# Design review: a minibinder for a nickel-type superoxide dismutase maturation protease

The starting design was a 69-residue minibinder with a helix and five strands. Its target was the nickel-type superoxide dismutase maturation protease of an unclassified Caldilineaceae bacterium, or possibly one domain of it. All structures and binding effects here were computed, not measured.

Target sequence: MSLTTPPAETETDIGLAERTSLPGDIRSAEHEPLPTAGRRELILRLCNLRRKIRVRGPSMLPAFAPGDELFLDPRAYRRRAPRVGDVVMARHPLAPQEIILKRVAFVSPDGRVFLRGDNPQASTDSRTLGLFSPEHILGRVTSRYLPS

Starting binder: MLKEKSKKKIKKIIEEFKKKGNPFEVYLIPDKNGYYLIIFEEKDGKLYTYAYFFTKDGKVKRLPSYVLQ

Predicted starting complex, target first:
Amino acid sequence: MSLTTPPAETETDIGLAERTSLPGDIRSAEHEPLPTAGRRELILRLCNLRRKIRVRGPSMLPAFAPGDELFLDPRAYRRRAPRVGDVVMARHPLAPQEIILKRVAFVSPDGRVFLRGDNPQASTDSRTLGLFSPEHILGRVTSRYLPS
Amino acid sequence: MLKEKSKKKIKKIIEEFKKKGNPFEVYLIPDKNGYYLIIFEEKDGKLYTYAYFFTKDGKVKRLPSYVLQ
């Protein structure tokens, strides 16, 4: 004797919250500190394949202090999308002359990014500006420049 | 527009983070094909990111989650 079981009403009963709250779905982003620029980075700088930039403002503390100098690869995203954890230079979408330095905290499937300053006390970023389109992403920070 | 079904699911997700008791932030960002729900949770000195995409017809897809240093 067999009993026919009606289909479960699972589409409304599958609680996304019940599954998405489980820790097992969390991936690690790469969290290695940026390397100090070595010979390769210095050669790339001389070949104009790196841009030297200076940190302004406290929004990336404690990772980067104001006055820190960094190397930027302006071509980093020609063939790949930004990744969560990358530190990028971006153009402010509402004030194009304003350049900001932030960490990528989310990447949408269409390549837009949520940028987030490391210091929440002093950051204007995607928390107020929304997702950044790829055209506003000017490059990836690749190394720290330490003179002497 | 965000459907009532999606609003109920978002509420349930937020309640789960409230139950955890850690500080968190929630952002709902419109997209041409739906909405991104992005949550940042601070736990043990680390930042956790969670993302969901809600379609216009009320379906939800979980996107990859990350821990940042």

The binder's Tyr27, Ile29, Tyr36, Ile38 and Phe40 covered a hydrophobic patch around the target's Phe106, Phe114 and Leu131. Binder Glu25 and Asp31 paired with nearby target arginines, while the binder's last strand ran along target residues 26 to 31. Throughout, swapped residues belong to the binder and their contact partners to the target.

## L47D/V60I/Y66N/V67W

Leu47 had rested against target Arg116, Tyr66 against Arg27, Ala29 and Val84, and Val67 along residues 26 to 29; Val60 had no lasting partner. Predicted binding was much weaker. The binder docked differently, with Trp67 on target Val107, Ser108 and Pro109, Asn66 free and Asp47 making only glancing contact. Disrupting the last strand's fit may have contributed.

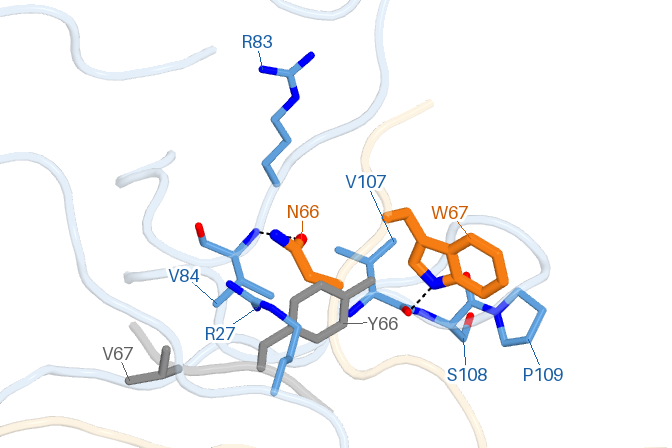
V67W and Y66N near target Arg27, Val84 and Pro109, with old side chains gray, new ones orange and target residues blue. These views use one predicted model apiece and draw its polar contacts as dashes; the text follows the consensus of the predictions, so the two can differ.

## L47S/R62P/Y66E/V67A

This mutant altered the same contacts of Leu47, Tyr66 and Val67, plus Arg62, which had grazed target Thr20. The modelled interface deteriorated sharply. In a different pose, Ser47 just reached target Glu30 and the other new residues held nothing. Lost hydrophobic surface could be responsible, as could proline, which lacks the backbone NH used in strand pairing.

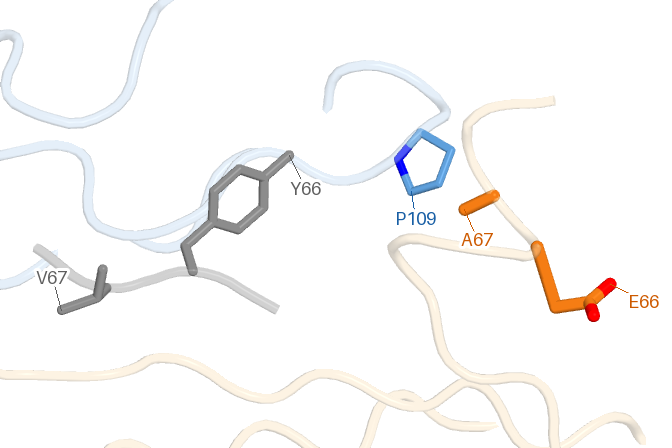
V67A and Y66E with target Pro109, the old binder overlaid on the new pose.

## E25V/L63I

Glu25 had formed salt bridges with target Arg116 and Arg127, and Leu63 had touched Phe106. The swaps were predicted to destabilize the complex severely, and no reliable placement emerged. Valine cannot pair with arginine, which seems a likelier cause than the conservative swap at 63.

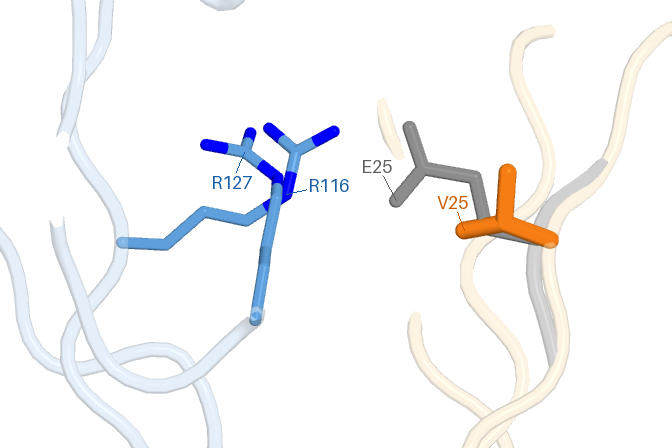
E25V on the earlier pose, beside target Arg116 and Arg127.

## I29L/E42L

Ile29 had sat against target Phe114 and Leu131, while Glu42 had no persistent contact. This mutant was predicted to bind better and became the current lead. Leu29 kept both partners, and Leu42 reached target Asp25, Ile26 and Ala29. The pose shifted, bringing binder Ile10 onto target Ile14 and binder Lys18 to target Glu18, although binder Glu25 lost its bridge to target Arg127. Replacing a carboxylate with a hydrophobic group near target Asp25 and Ile26 plausibly helped, but neither swap was tested alone.

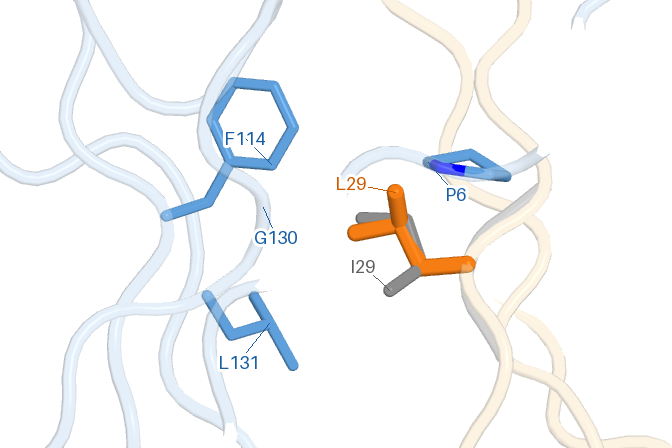
I29L among target Phe114, Gly130 and Leu131, the old binder overlaid on the new pose.

## P30V/F40R/G45F/L68M

In the current lead, Phe40 had contacted target Ala105, Phe114 and Arg116, Gly45 had bonded to the Glu30 backbone, and Leu68 had nestled among His31, Val84, Arg103 and Ala105. Pro30 had been free. Together the swaps were predicted to be very harmful, leaving the binder's position uncertain. Arg40 would put positive charge beside target Arg116, and Phe45 might strain a loop suited to glycine.

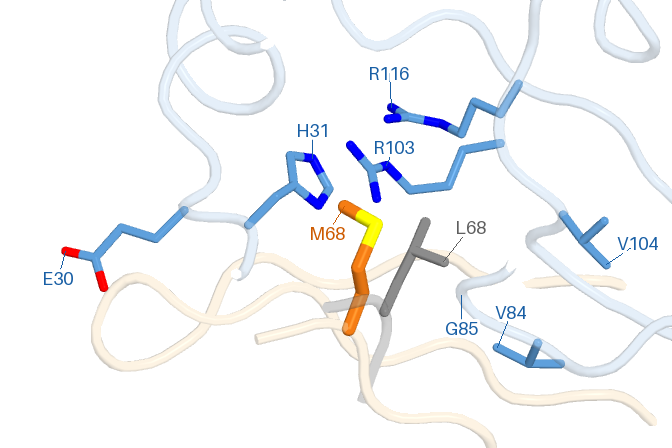
L68M on the earlier pose, near target His31, Val84 and Arg103.

## K7L/V26I/L47K/Q69M

Lys7 had touched target Ile14, Val26 had skimmed Leu16 and Arg19, Leu47 had met Ile26 and Arg116, and Gln69 had bonded to the Glu32 backbone. The mutant was predicted to bind far worse. It adopted another pose, with Met69 on target Glu30, Lys47 brushing Asp118, and Leu7 and Ile26 unengaged. Another loss of Leu47 suggested that its hydrophobic contact mattered.

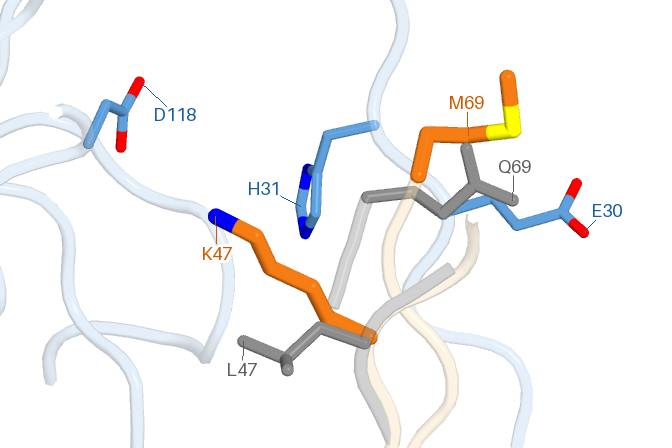
Q69M and L47K near target Glu30, His31 and Asp118, the old binder overlaid on the new pose.

## P23F/E25L

Pro23 had lain against target Asp25, while Glu25 had touched Ile26 and paired with Arg116. Predicted binding became far weaker, with no dependable docking. A second hydrophobic replacement of Glu25 pointed to the lost salt bridge, though the bulky Phe23 may share responsibility.

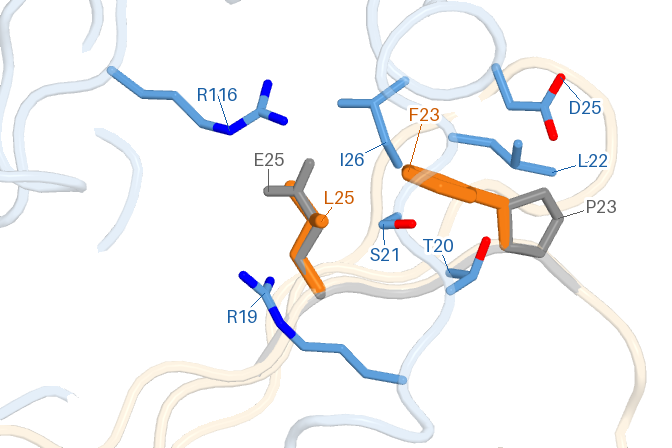
E25L and P23F on the earlier pose, near target Asp25, Ile26 and Arg116.

## L28Y/L47F/A51H/L68Q

Leu28 had lightly touched target Thr10 and Ile14, Leu47 had met Ile26 and Arg116, Ala51 had faced Phe106, and Leu68 had sat between His31 and Ala105. The modelled interface deteriorated greatly, and no convincing arrangement remained. Larger residues at 47 and 51 may have crowded the interface, while Gln68 would bring polarity into a partly hydrophobic site.

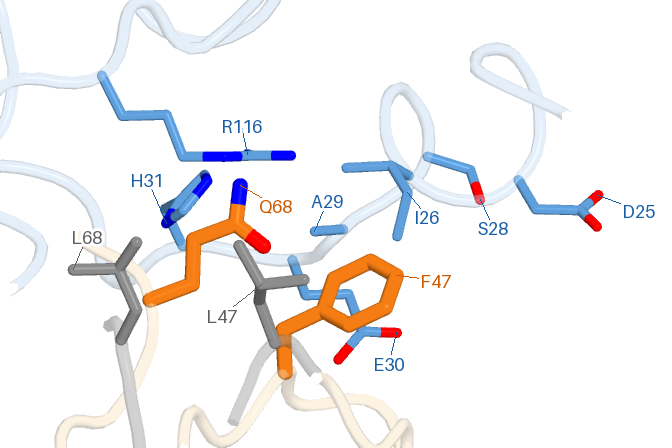
L68Q and L47F on the earlier pose, near target Ile26, His31 and Arg116.

## Y27N/Q69N

Tyr27 had leaned on target Phe114 and Arg127, and Gln69 had bonded to the Glu32 backbone. These swaps were predicted to stabilize the complex and were carried forward. Asn27 still touched Phe114, while Asn69 kept the backbone bond and fitted more closely against Glu32. Binder Lys7 gained a salt bridge to target Asp13, and binder Leu47 traded target Arg116 for Ala29. The shorter side chains may have let the binder settle; evidently position 27 did not need a ring.

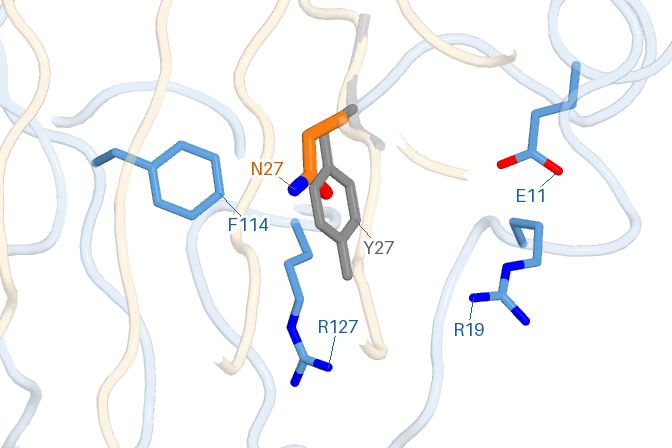
Y27N beside target Phe114 and Arg127.

## T49V/D57K/L63F/Y66E

Thr49 had hydrogen-bonded to the backbone of target Ala105, Leu63 had touched Phe106 and Pro109, and Tyr66 had met Val84. Asp57 had no partner. The modelled interface improved, making this mutant the current lead. Phe63 and Glu66 kept their predecessors' partners, Val49 only skimmed Ala105, and Lys57 stayed free. Binder Asn69 gained a backbone bond to target Arg103, and binder Asp31 no longer sat close to the like-charged target Asp110. That relief, or a broader ring against Phe106, could explain the gain, but the four swaps cannot be separated.

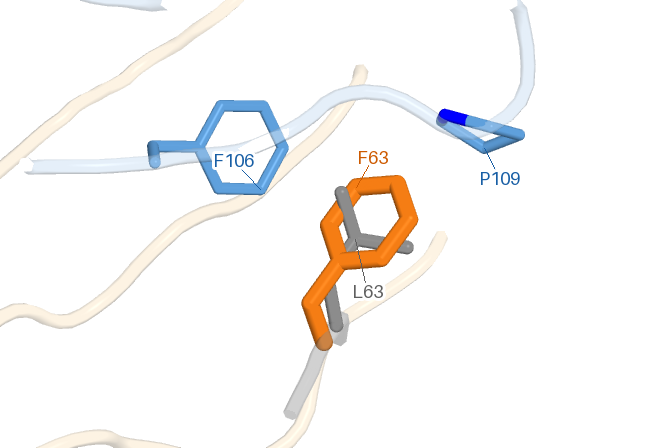
L63F against target Phe106 and Pro109.

## E25K/L29R

Glu25 had paired with target Arg116, and Leu29 had fitted against Phe114, Gly130 and Leu131. Predicted binding was drastically weaker, and the binder could not be placed reliably. Both swaps looked unfavorable chemically: Lys25 would repel the arginine, and Arg29 would push charge into a hydrophobic site.

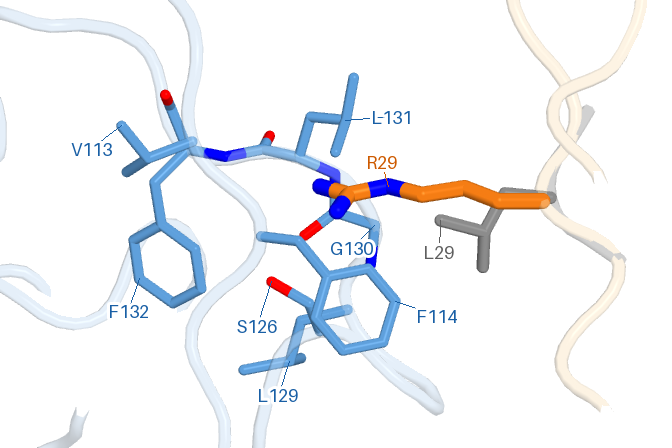
L29R on the earlier pose, near target Phe114, Gly130 and Leu131.

## L29W/V49L/A51E/N69Q

Leu29 had occupied the site by target Phe114, Val49 had grazed Ala105, Ala51 had faced Phe106, and Asn69 had bonded with Glu32 and Arg103. The combination was predicted to destabilize the complex badly, yielding no trustworthy pose. Every swap added bulk, so crowding was plausible, and Glu51 would also press a charge against Phe106.

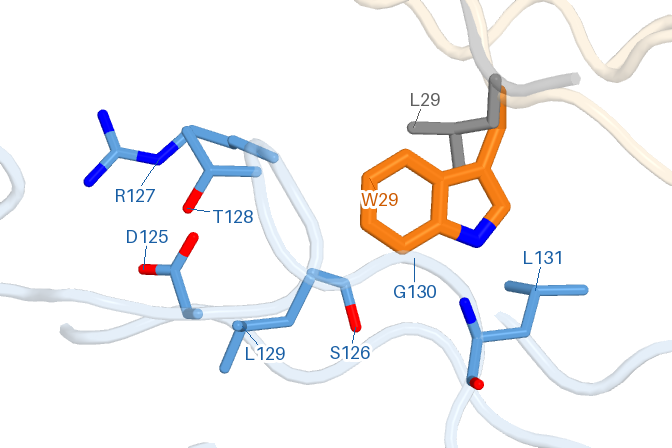
L29W on the earlier pose, near target Arg127, Gly130 and Leu131.

## I10L/L28M/E66D/N69H

Ile10 had touched target Ile14, Leu28 had met Leu16, Glu66 had met Val84, and Asn69 had held Glu32 and Arg103. This mutant was predicted to bind worse. Leu10 and Asp66 kept their partners, but Met28 lost contact and His69 lay against Arg103 without either hydrogen bond. Binder Leu68 also released target His31, so a loosened tail probably contributed.

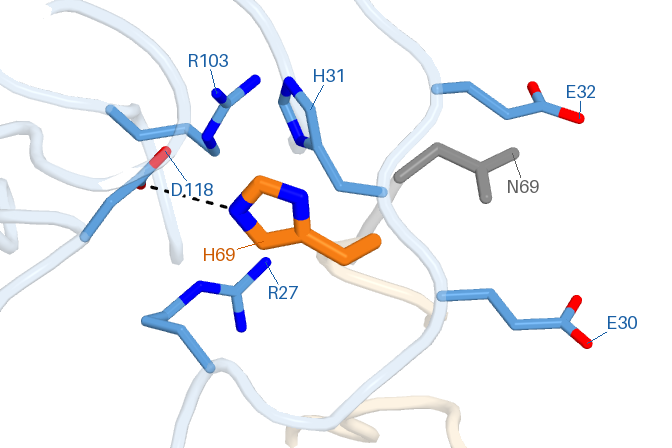
N69H near target His31, Glu32 and Arg103.

## Y35W/E66K

Tyr35 had made no regular contact, and Glu66 had touched target Val84. The pair was predicted to be harmless, and the current lead stood. Trp35 remained free and Lys66 still met Val84, although binder Asn69 lost its backbone bond to target Glu32. Tolerance of the reversal suggested that charge at 66 mattered little.

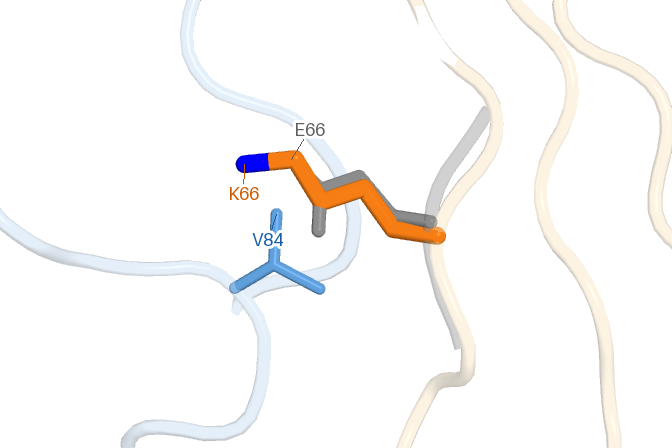
E66K beside target Val84.

## I14L/L68F

Binder Ile14 had just reached the target's Ile14, while Leu68 had contacted His31, Arg103 and Ala105. Predicted binding was essentially unchanged, and neither swap was kept. Leu14 remained marginal, and Phe68 extended to target Val104 and Arg116. Meanwhile binder Gly45 lost its backbone bond to target Glu30 and binder Leu42 left target Ala29, perhaps offsetting the ring's wider reach.

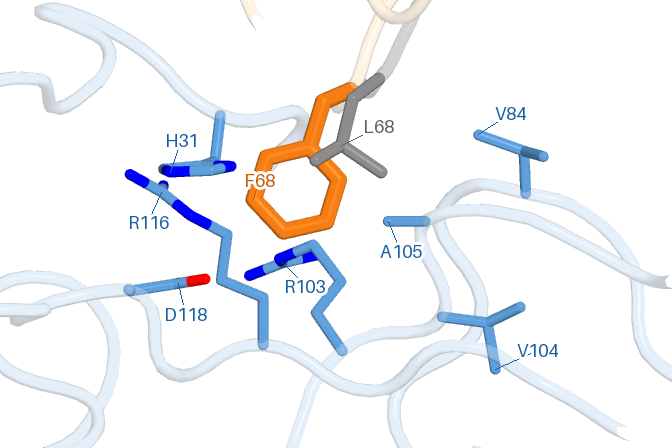
L68F among target His31, Arg103, Val104, Ala105 and Arg116.

## F24M/F40L/E66A/L68F

Phe24 had made a backbone bond with target Ser21, and Phe40 had spanned Ala105, Phe114 and Arg116. Glu66 had touched Val84, and Leu68 had met His31, Arg103 and Ala105. The modelled interface deteriorated. Met24 only brushed target Ile26 and Leu40 retained just Arg116, whereas Ala66 and Phe68 both touched Val84. Since Phe68 had been tolerated before, the contacts lost at 24 and 40 were likelier causes.

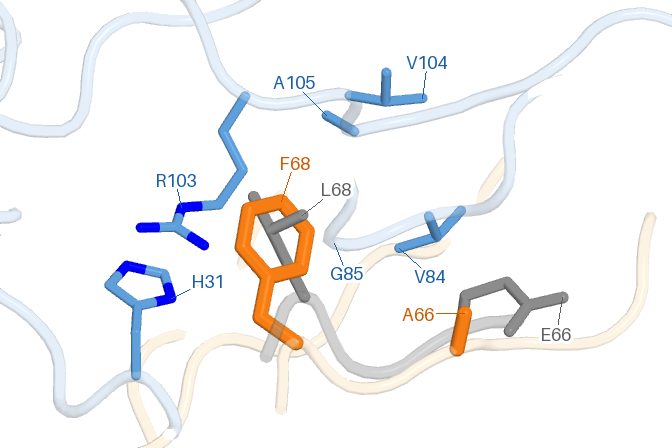
L68F and E66A near target His31, Val84 and Arg103.

## I14M/L28F

Binder Ile14 had grazed target Ile14, and Leu28 had rested on Leu16. The swaps were predicted to be neutral and were not retained. Met14 reached target Leu16, and Phe28 spread over Thr10, Ile14 and Leu16. The contacts did not explain why this extra coverage brought no benefit.

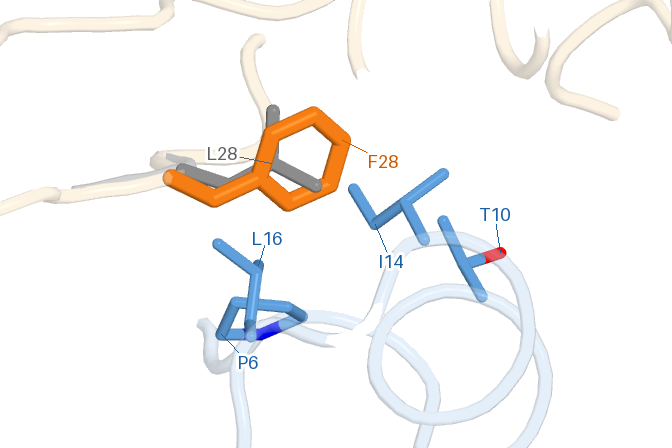
L28F near target Thr10, Ile14 and Leu16.

## L29A/E66L

Leu29 had filled the space by target Phe114, Gly130 and Leu131, while Glu66 had touched Val84. Predicted binding fell steeply. Ala29 scarcely reached Leu131, Leu66 stayed on Val84, and binder Asn69 lost its bond to target Arg103. Because position 66 had accepted quite different residues, the gap left at 29 was the probable cause.

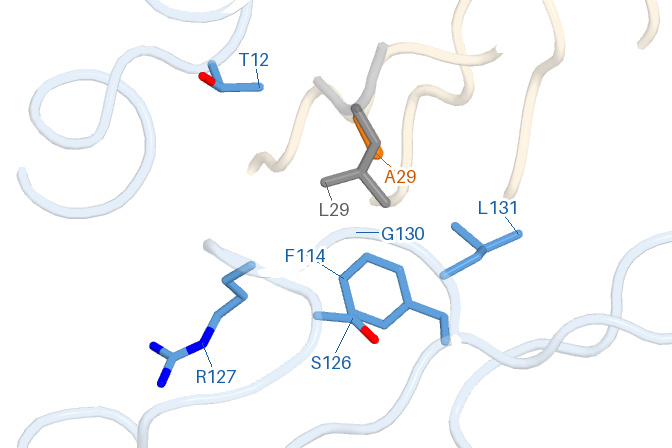
L29A near target Phe114, Gly130 and Leu131.

## The resulting design

The best design combined I29L/E42L, Y27N/Q69N and T49V/D57K/L63F/Y66E. It was predicted to bind far better than the start, with a confidently modelled interface.

Final binder: MLKEKSKKKIKKIIEEFKKKGNPFEVNLLPDKNGYYLIIFELKDGKLYVYAYFFTKKGKVKRFPSEVLN

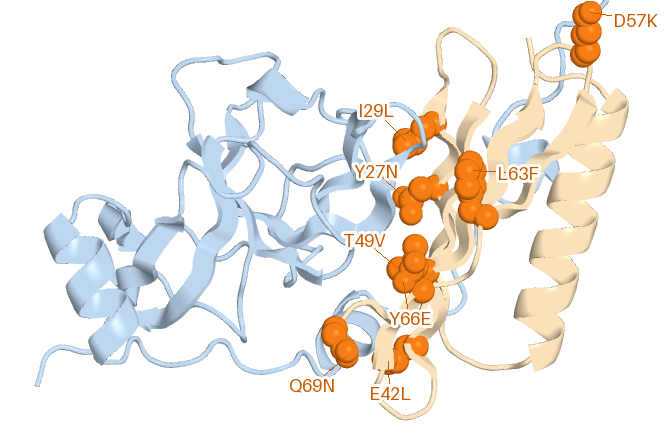
The final complex, with the target pale blue, the binder pale orange and side chains differing from the start as orange spheres.

## What this target wants from a binder

The predictions favored close hydrophobic coverage of target Phe106, Phe114 and Leu131, supplied by binder Leu29, Tyr36, Ile38, Phe40, Ala51 and Phe63. Position 29 suited a medium aliphatic side chain: mutants carrying alanine, tryptophan or arginine there were all predicted to bind far worse. Keeping a ring at 40 and a small residue at 51 also appeared preferable.

Beside that patch, the predictions favored acidic residues facing the target's arginines, with binder Glu25 at Arg116 and binder Asp31 at Arg112. They also favored leucines at binder 42 and 47 against target Ile26 and Ala29. Every mutant that replaced Glu25 or Leu47 had much weaker predicted binding, although each carried other swaps too.

Backbone bonds from binder Gly45, Leu68 and Asn69 held target residues 30 to 32. Leucine or phenylalanine fitted at 68, asparagine was favored at 69, and position 66 was comparatively permissive. Overall, the predictions argued against adding charge or excess bulk within the hydrophobic patch, or hollowing it out, and showed no gain from extra bulk near target Ile14 and Leu16.